A site made of exposed strands and their neighboring loops poses a mixed chemical problem. A binder must cover nonpolar side chains while accommodating the charges and backbone groups beside them, which are otherwise satisfied by water. Here the site belongs to an ACT domain-containing protein from Clostridia, and its partner is a helical minibinder of 71 residues.

Target sequence: MDVKQLSVFIENTPGSLVSLTRLLGDNGIDLISLSIADTASFGILRGIVEEPEKALHIVLDAGFTARLDTVIPIQVPDEPGSLSKVLEFLGMNNIFIEYLYSFMRNGGGEAYIILRTKQIEEALKLFKEKGVHVLSAKEVYSL

Starting binder: SLWPVTPEEAERALNEPEFKGLVRRYGELATAYYEARQAGDYDEADRVFEERRRFALANNEAMTKYFPYVP

This is the structural model for those sequences.
């Protein structure tokens, strides 16, 4: 049920992203999905990892600023308007999304989205009510 | 509304002097580390690395609380 995202502060210095990805790779941490949120001054790497506590410990020890966040992976039909419909009923029910990003598309007509909200339990209840498929941690790691 | 934070609220949060000061200091230490490595000054690089590590650990909560403001 709980899927953990690793969020790492990326300073605007040459090689900082390479240093982070090399550190994770050297420690056997595989990023299953990845998004980089960027500003003029810094960025945030957001990634899904199988061993989130191990990954967090490794990056903190290496001098990175980081945290874990619980996120909601959902499956939607890979069709025009599918994501918009989900966002619409979330908005109608006062469930606020801090951010989202595309996780994966497959050739079978599905798209996978990572959603971050502080209203985890409310969102999960609404997704169940509306028939939106929420992936378990096992399902995410098996894609 | 869909988003918990408006673009204006996000901009205000990311421009708070406390957060900007933390970002600036972390960046200075990261740059000093990079420069020491490029110069082959590995004793200085080790010193700066440890200083950055201590700074990052001490300020981890203060910095990461701003992460949700970056969409």
């Amino acid at each position: 049920m709980d899927v953990k995202q690793l969020s790492v502060f990326i300073e605007n210095t040459p090689g900082s992203l390479v240093s982070l990805t090399r550190l994770l790779g050297d420690n056997g941490i595989d990023l299953i999905s990845l998004s980089i949120a960027d500003t003029a001054s810094f960025g945030i790497l957001r990634g899904i990892v199988e061993e989130p506590e191990k990954a967090l410990h490794i990056v903190l020890d290496a001098g990175f600023t980081a945290r874990l966040d619980t996120v909601i992976p959902i499956q939607v039909p890979d069709e025009p308007g599918s994501l918009s419909k989900v966002l619409e009923f979330l908005g109608m029910n006062n469930i606020f999304i801090e951010y989202l990003y595309s996780f994966m598309r497959n050739g079978g007509g599905e798209a996978y989205i990572i959603l971050r909200t502080k209203q985890i339990e409310e969102a999960l209840k609404l997704f169940k009510e509306k028939g939106v498929h929420v992936l378990s941690a096992k399902e995410v790691y098996s894609l | 509304s869909l988003w918990p934070v408006t673009p204006e609220e996000a901009e205000r949060a990311l421009n708070e002097p406390e957060f900007k000061g933390l970002v600036r200091r972390y960046g200075e230490l990261a740059t000093a580390y990079y420069e020491a490595r490029q110069a082959g000054d590995y004793d200085e690089a080790d010193r700066v690395f440890e200083e950055r590590r201590r700074f990052a650990l001490a300020n981890n909560e203060a910095m990461t609380k701003y992460f949700p403001y970056v969409p």

All structures and effects come from comparing computed models of the interface, and none is measured. Each design makes one substitution in the template, the best binder so far. At the outset, the binder's second and third helices lie against the target around its Phe9 and its strand residues Ala66 and Arg67, with both binder tails adding contacts.

Under L2P, predicted binding to the target is essentially unaffected. Leu2, in the binder's N-terminal loop, rests on the target's Leu87 and Leu90. Proline gives up both contacts but keeps the backbone hydrogen bond to target Ile97, suggesting that this nonpolar packing contributes little. The template stands.

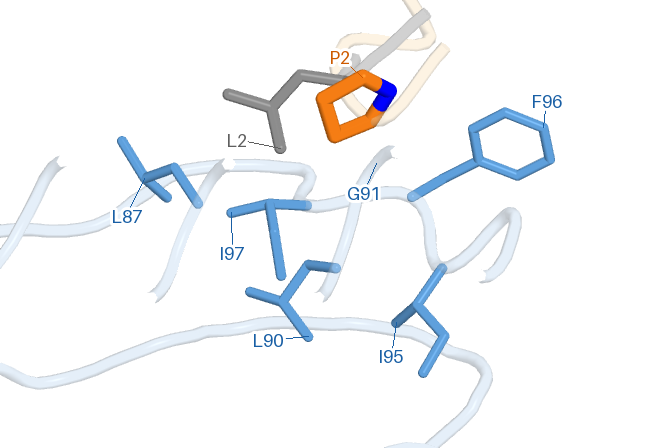
L2P near target Leu87, Leu90 and Ile97, with the old side chain gray, the new one orange and target residues blue. Only one of the repeated predictions is pictured each time, with dashes for its possible hydrogen bonds; only those that persist from model to model count as bonds in the text.

For the binder carrying N60Q, the modelled association is strongly disfavored relative to the template. Asn60, in the binder's third helix, hydrogen-bonds to the backbone of target Ala66. Glutamine carries the same amide one methylene farther out, perhaps too far to fit, although the variant cannot be placed reliably enough to tell. Asparagine stays.

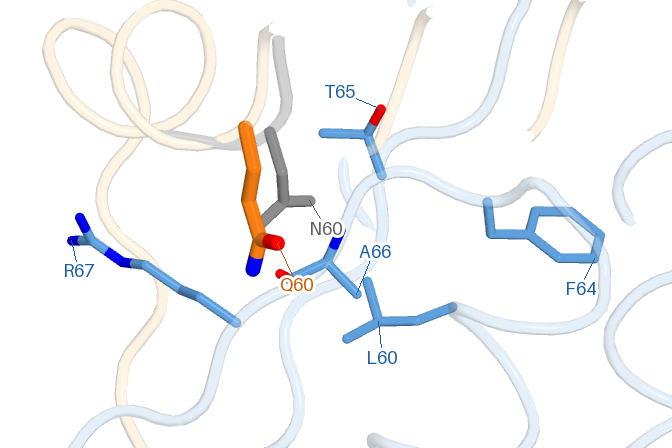
N60Q laid onto the template's pose, beside target Thr65, Ala66 and Arg67.

The L14Y variant shows much poorer predicted binding and is set aside. Leu14, in the binder's first helix, only grazes target Phe42, whereas tyrosine lies against both Phe42 and Thr39. Meanwhile, target Thr13 trades its contact with binder Tyr34 for one with Ala30. The larger ring may shift how the binder sits, but the contacts alone do not explain the loss.

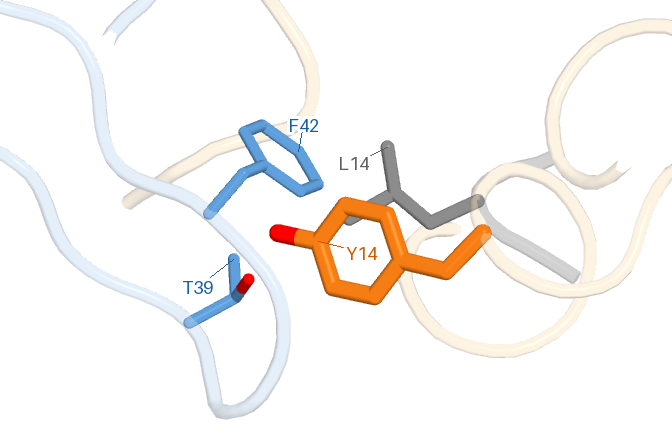
L14Y beside target Thr39 and Phe42.

Against the template, the G27T variant wins on predicted affinity. Gly27, in the binder's second helix, scarcely reaches target Thr13, while threonine brushes the target loop from Glu11 to Thr13. Elsewhere, binder Phe67 gains target Val8, and binder Tyr34 loses Thr13. Since the new loop contacts are light, the benefit may come from filling a small gap or from replacing a flexible glycine within a helix. This design becomes the template.

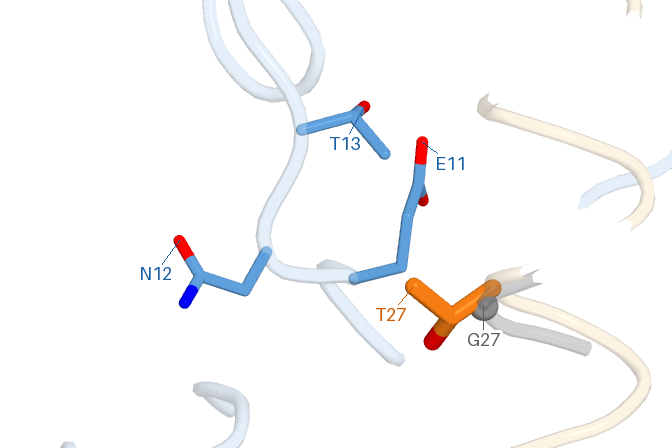
G27T beside target Glu11, Asn12 and Thr13.

Under L2Q, computed binding is about the same, and leucine is retained. Glutamine exchanges the binder's contact with target Leu87 and its backbone bond to Ile97 for a contact with target Phe96. Even the hydrogen bond that proline preserves thus appears dispensable.

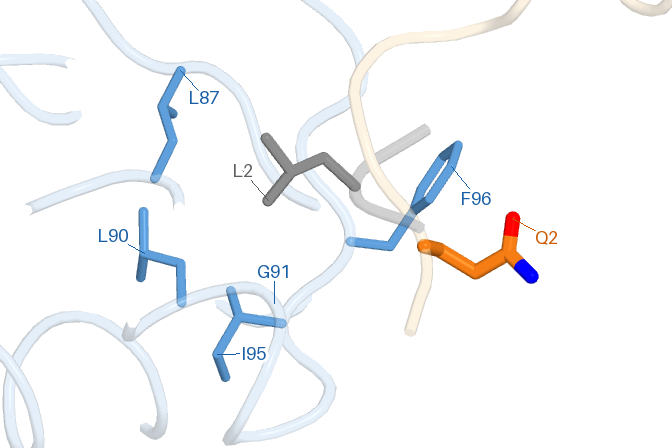
L2Q near target Leu87, Leu90 and Phe96.

For the binder carrying N60L, association is predicted to be far less favorable than for the template. Binder Asn60 lies against target Thr65 while bonding to the Ala66 backbone. Leucine is similar in size, but its side chain cannot form hydrogen bonds and might leave that backbone without a partner. No dependable pose emerges to check this, and the substitution is dropped.

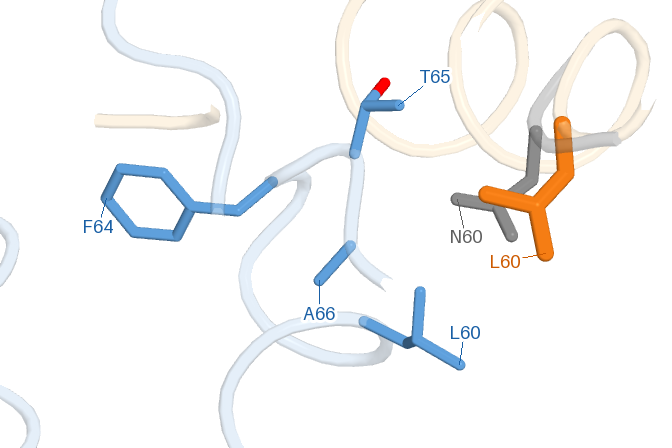
N60L superimposed on the template's pose, near target Thr65 and Ala66.

The T31H variant shows essentially unchanged binding in the model. Thr31, in the binder's second helix, only skims target Thr13. Histidine settles against that residue and hydrogen-bonds to the backbone of target Asn12. The new bond may merely repay the cost of displacing water, and the template is unchanged.

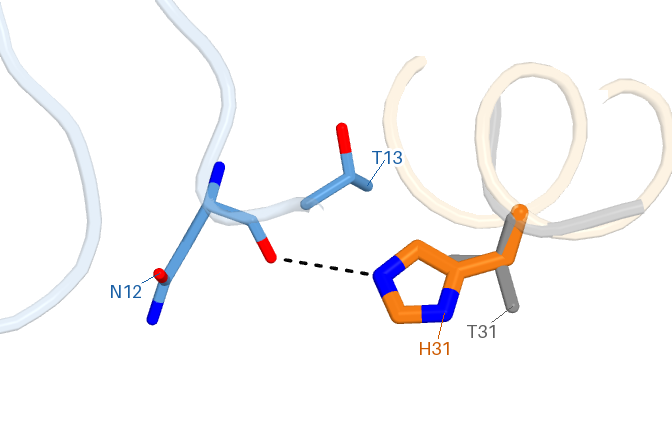
T31H beside target Asn12 and Thr13.

Against the template, the P68D variant comes out ahead on computed affinity. Pro68, at the end of the binder's third helix, rests on target Arg67. Aspartate instead forms salt bridges with the target's Arg67 and Lys118, and this charge pairing probably accounts for the gain. Binder Leu14 and Pro71 also pick up contacts with target Phe42 and Arg46, respectively, while the binder's N-terminal loop loses several. P68D joins G27T in the template.

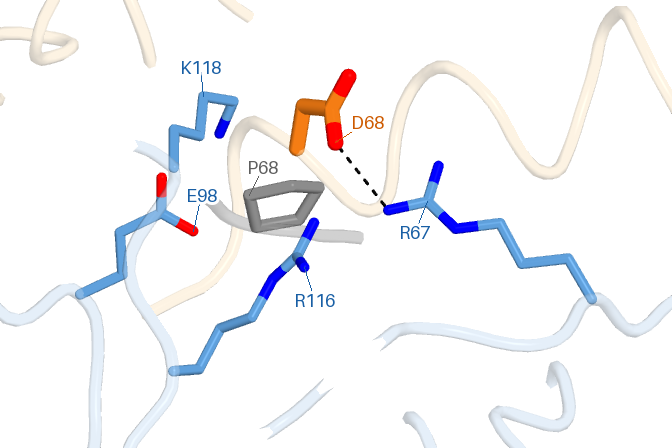
P68D among target Arg67, Glu98, Arg116 and Lys118.

Under K65S, binding is expected to be largely unaffected. Lysine and serine at this third-helix position both make only glancing contact with target Arg67, so neither seems to bear much load. An added contact between binder Tyr26 and target Gly63 brings no evident advantage, and lysine remains.

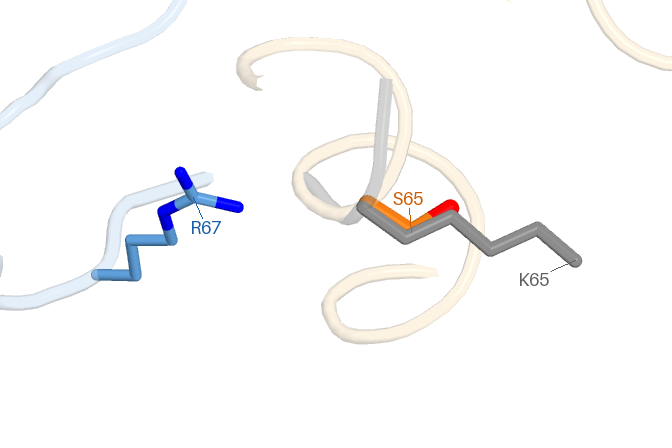
K65S near target Arg67.

For the binder carrying P4A, the predicted association is on par with the template. Binder Pro4 touches target Phe96. Alanine keeps that contact, adds target Glu98 and forms a backbone hydrogen bond with Ile97, while binder Leu2 regains its hold on target Leu87 and Ile97. The cost of ordering a more flexible tail may cancel these additions. Proline is kept.

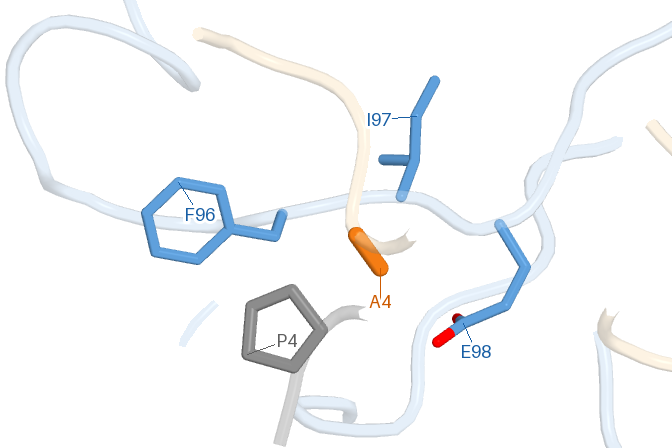
P4A alongside target Phe96, Ile97 and Glu98.

The T64Y variant shows far poorer modelled binding and is not carried forward. Thr64, in the binder's third helix, fits against target Thr65, Ala66 and Arg67. Tyrosine retains the Arg67 interactions and hydrogen-bonds to the Ala66 backbone, but loses packing on Thr65 and Ala66. Nearby, binder Tyr26 switches its hydrogen bond from target Gly63 to Thr65, and binder Leu57 and Asn60 lose packing while Met63 and Phe67 gain some. The ring seems too bulky to fit without disturbing its neighbors.

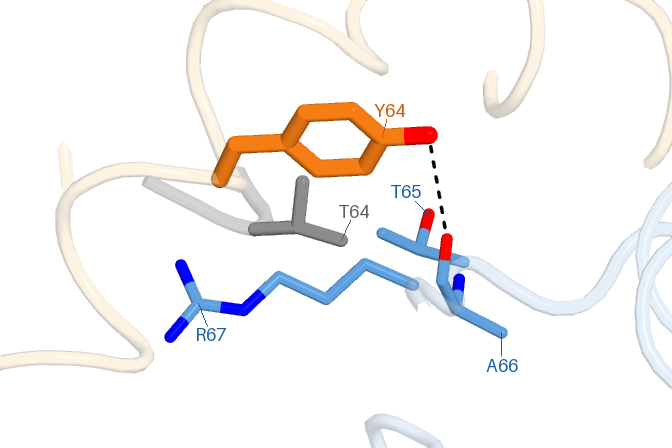
T64Y against target Thr65, Ala66 and Arg67.

Against the template, the R53K variant ties on predicted affinity. Like arginine, lysine at this third-helix position touches target Asp61 and Gly63 and bonds to the Asp61 backbone, but it lacks the salt bridge to that residue. This ion pair apparently adds little, perhaps because water competes for it. Arginine stays.

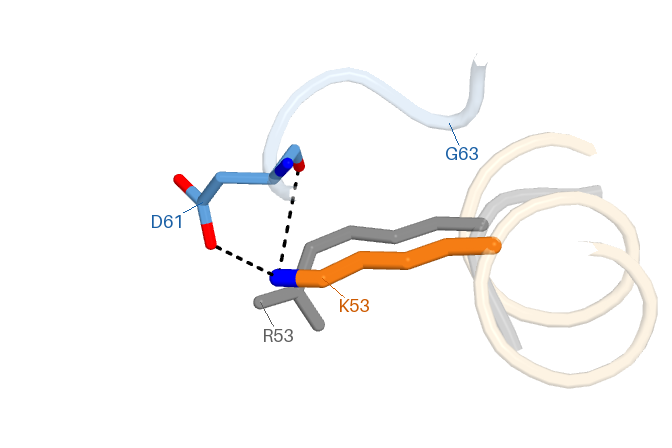
R53K beside target Asp61 and Gly63.

Under L2Y, modelled binding holds roughly level. In the current template, binder Leu2 hardly reaches target Lys118. Tyrosine contacts the target's Phe96, Lys118 and Gln119 and hydrogen-bonds to its Glu98. That such different side chains perform alike suggests a loosely held end of the binder, and the template keeps leucine.

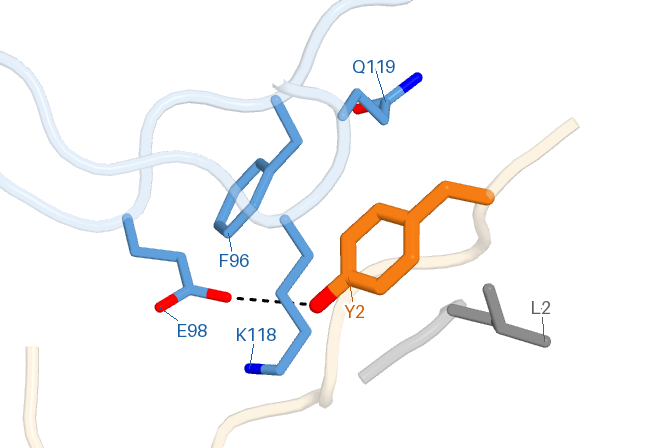
L2Y near target Phe96, Glu98, Lys118 and Gln119, with the template binder laid onto the new pose.

For the binder carrying T31H, now in the presence of P68D, the computed association again matches the template. This time histidine, like threonine, merely grazes target Thr13, and the bond to target Asn12 is absent. An interaction that comes and goes without changing the outcome is probably marginal. Threonine remains.

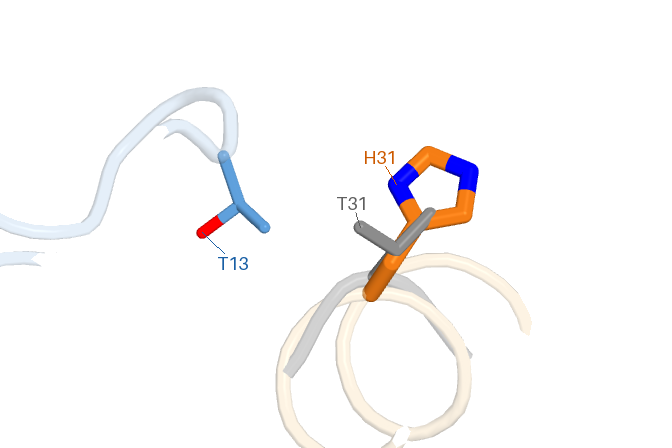
T31H beside target Thr13.

The N60S variant shows poorer predicted binding, though the penalty is smaller than with glutamine or leucine. Serine preserves both the contact with target Thr65 and the hydrogen bond to the Ala66 backbone, and binder Phe67 gains target Phe42, so the contacts do not explain the decline. The shorter side chain may bond with less favorable geometry or fill the space less well. Asparagine is retained.

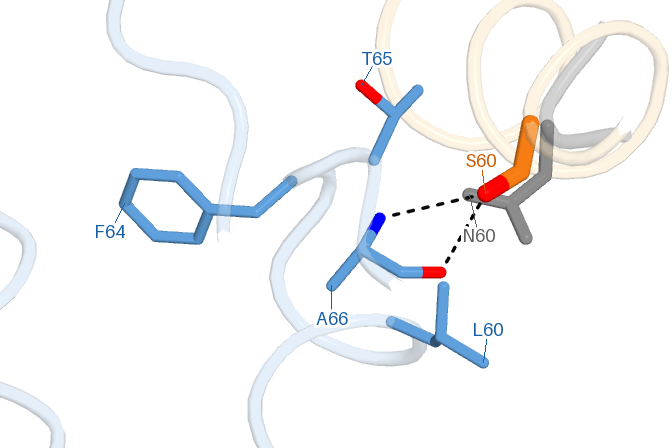
N60S near target Leu60, Phe64, Thr65 and Ala66.

Against the template, the L57V variant draws level on expected affinity and is not adopted. Leu57, in the binder's third helix, touches target Leu60, whereas the shorter valine finds no steady partner. Binder Arg53 also loses its hydrogen bond and salt bridge to target Asp61, suggesting that contacts with this target helix are forgiving.

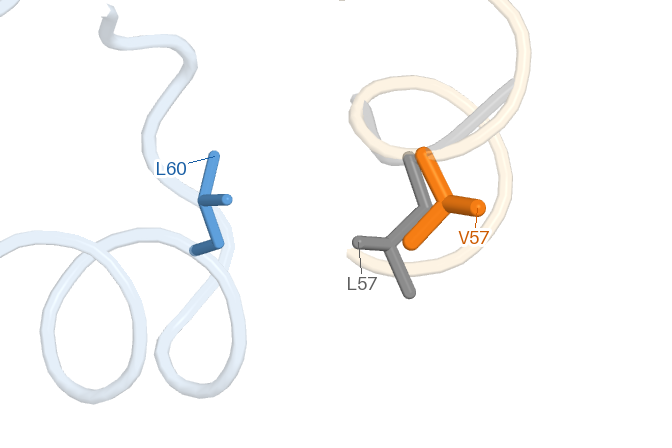
L57V beside target Leu60.

The best design overall carries G27T and P68D. Its interface is modelled with confidence, and it is predicted to bind far better than the starting binder.

Final sequence: SLWPVTPEEAERALNEPEFKGLVRRYTELATAYYEARQAGDYDEADRVFEERRRFALANNEAMTKYFDYVP

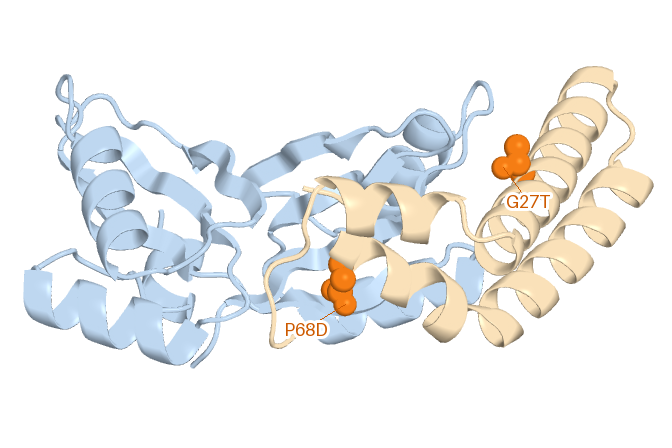
The final complex, with the target pale blue, the binder pale orange and the G27T and P68D side chains as orange spheres.

The predictions favor a binder that combines nonpolar cover with closely fitted polar groups. Binder Val23, Tyr26, Met63 and Phe67 surround target Phe9, while binder Leu14, Phe19 and Val70 cover target Phe42, although of these only position 14 is tested by substitution. Along the target's Thr65 to Arg67 segment, the models prefer asparagine at binder position 60, for its apparent match of length and hydrogen bonding, and a compact threonine at 64. They also favor threonine over glycine at 27, next to target Glu11, and a negatively charged aspartate at 68, between target Arg67 and Lys118.

The changes to avoid are a bulky tyrosine at binder position 14 or 64 and a longer, shorter or nonpolar replacement at 60. Binder positions 2, 4, 31, 53, 57 and 65 tolerate the substitutions tried, and the extra contacts some of them make bring no predicted gain in affinity.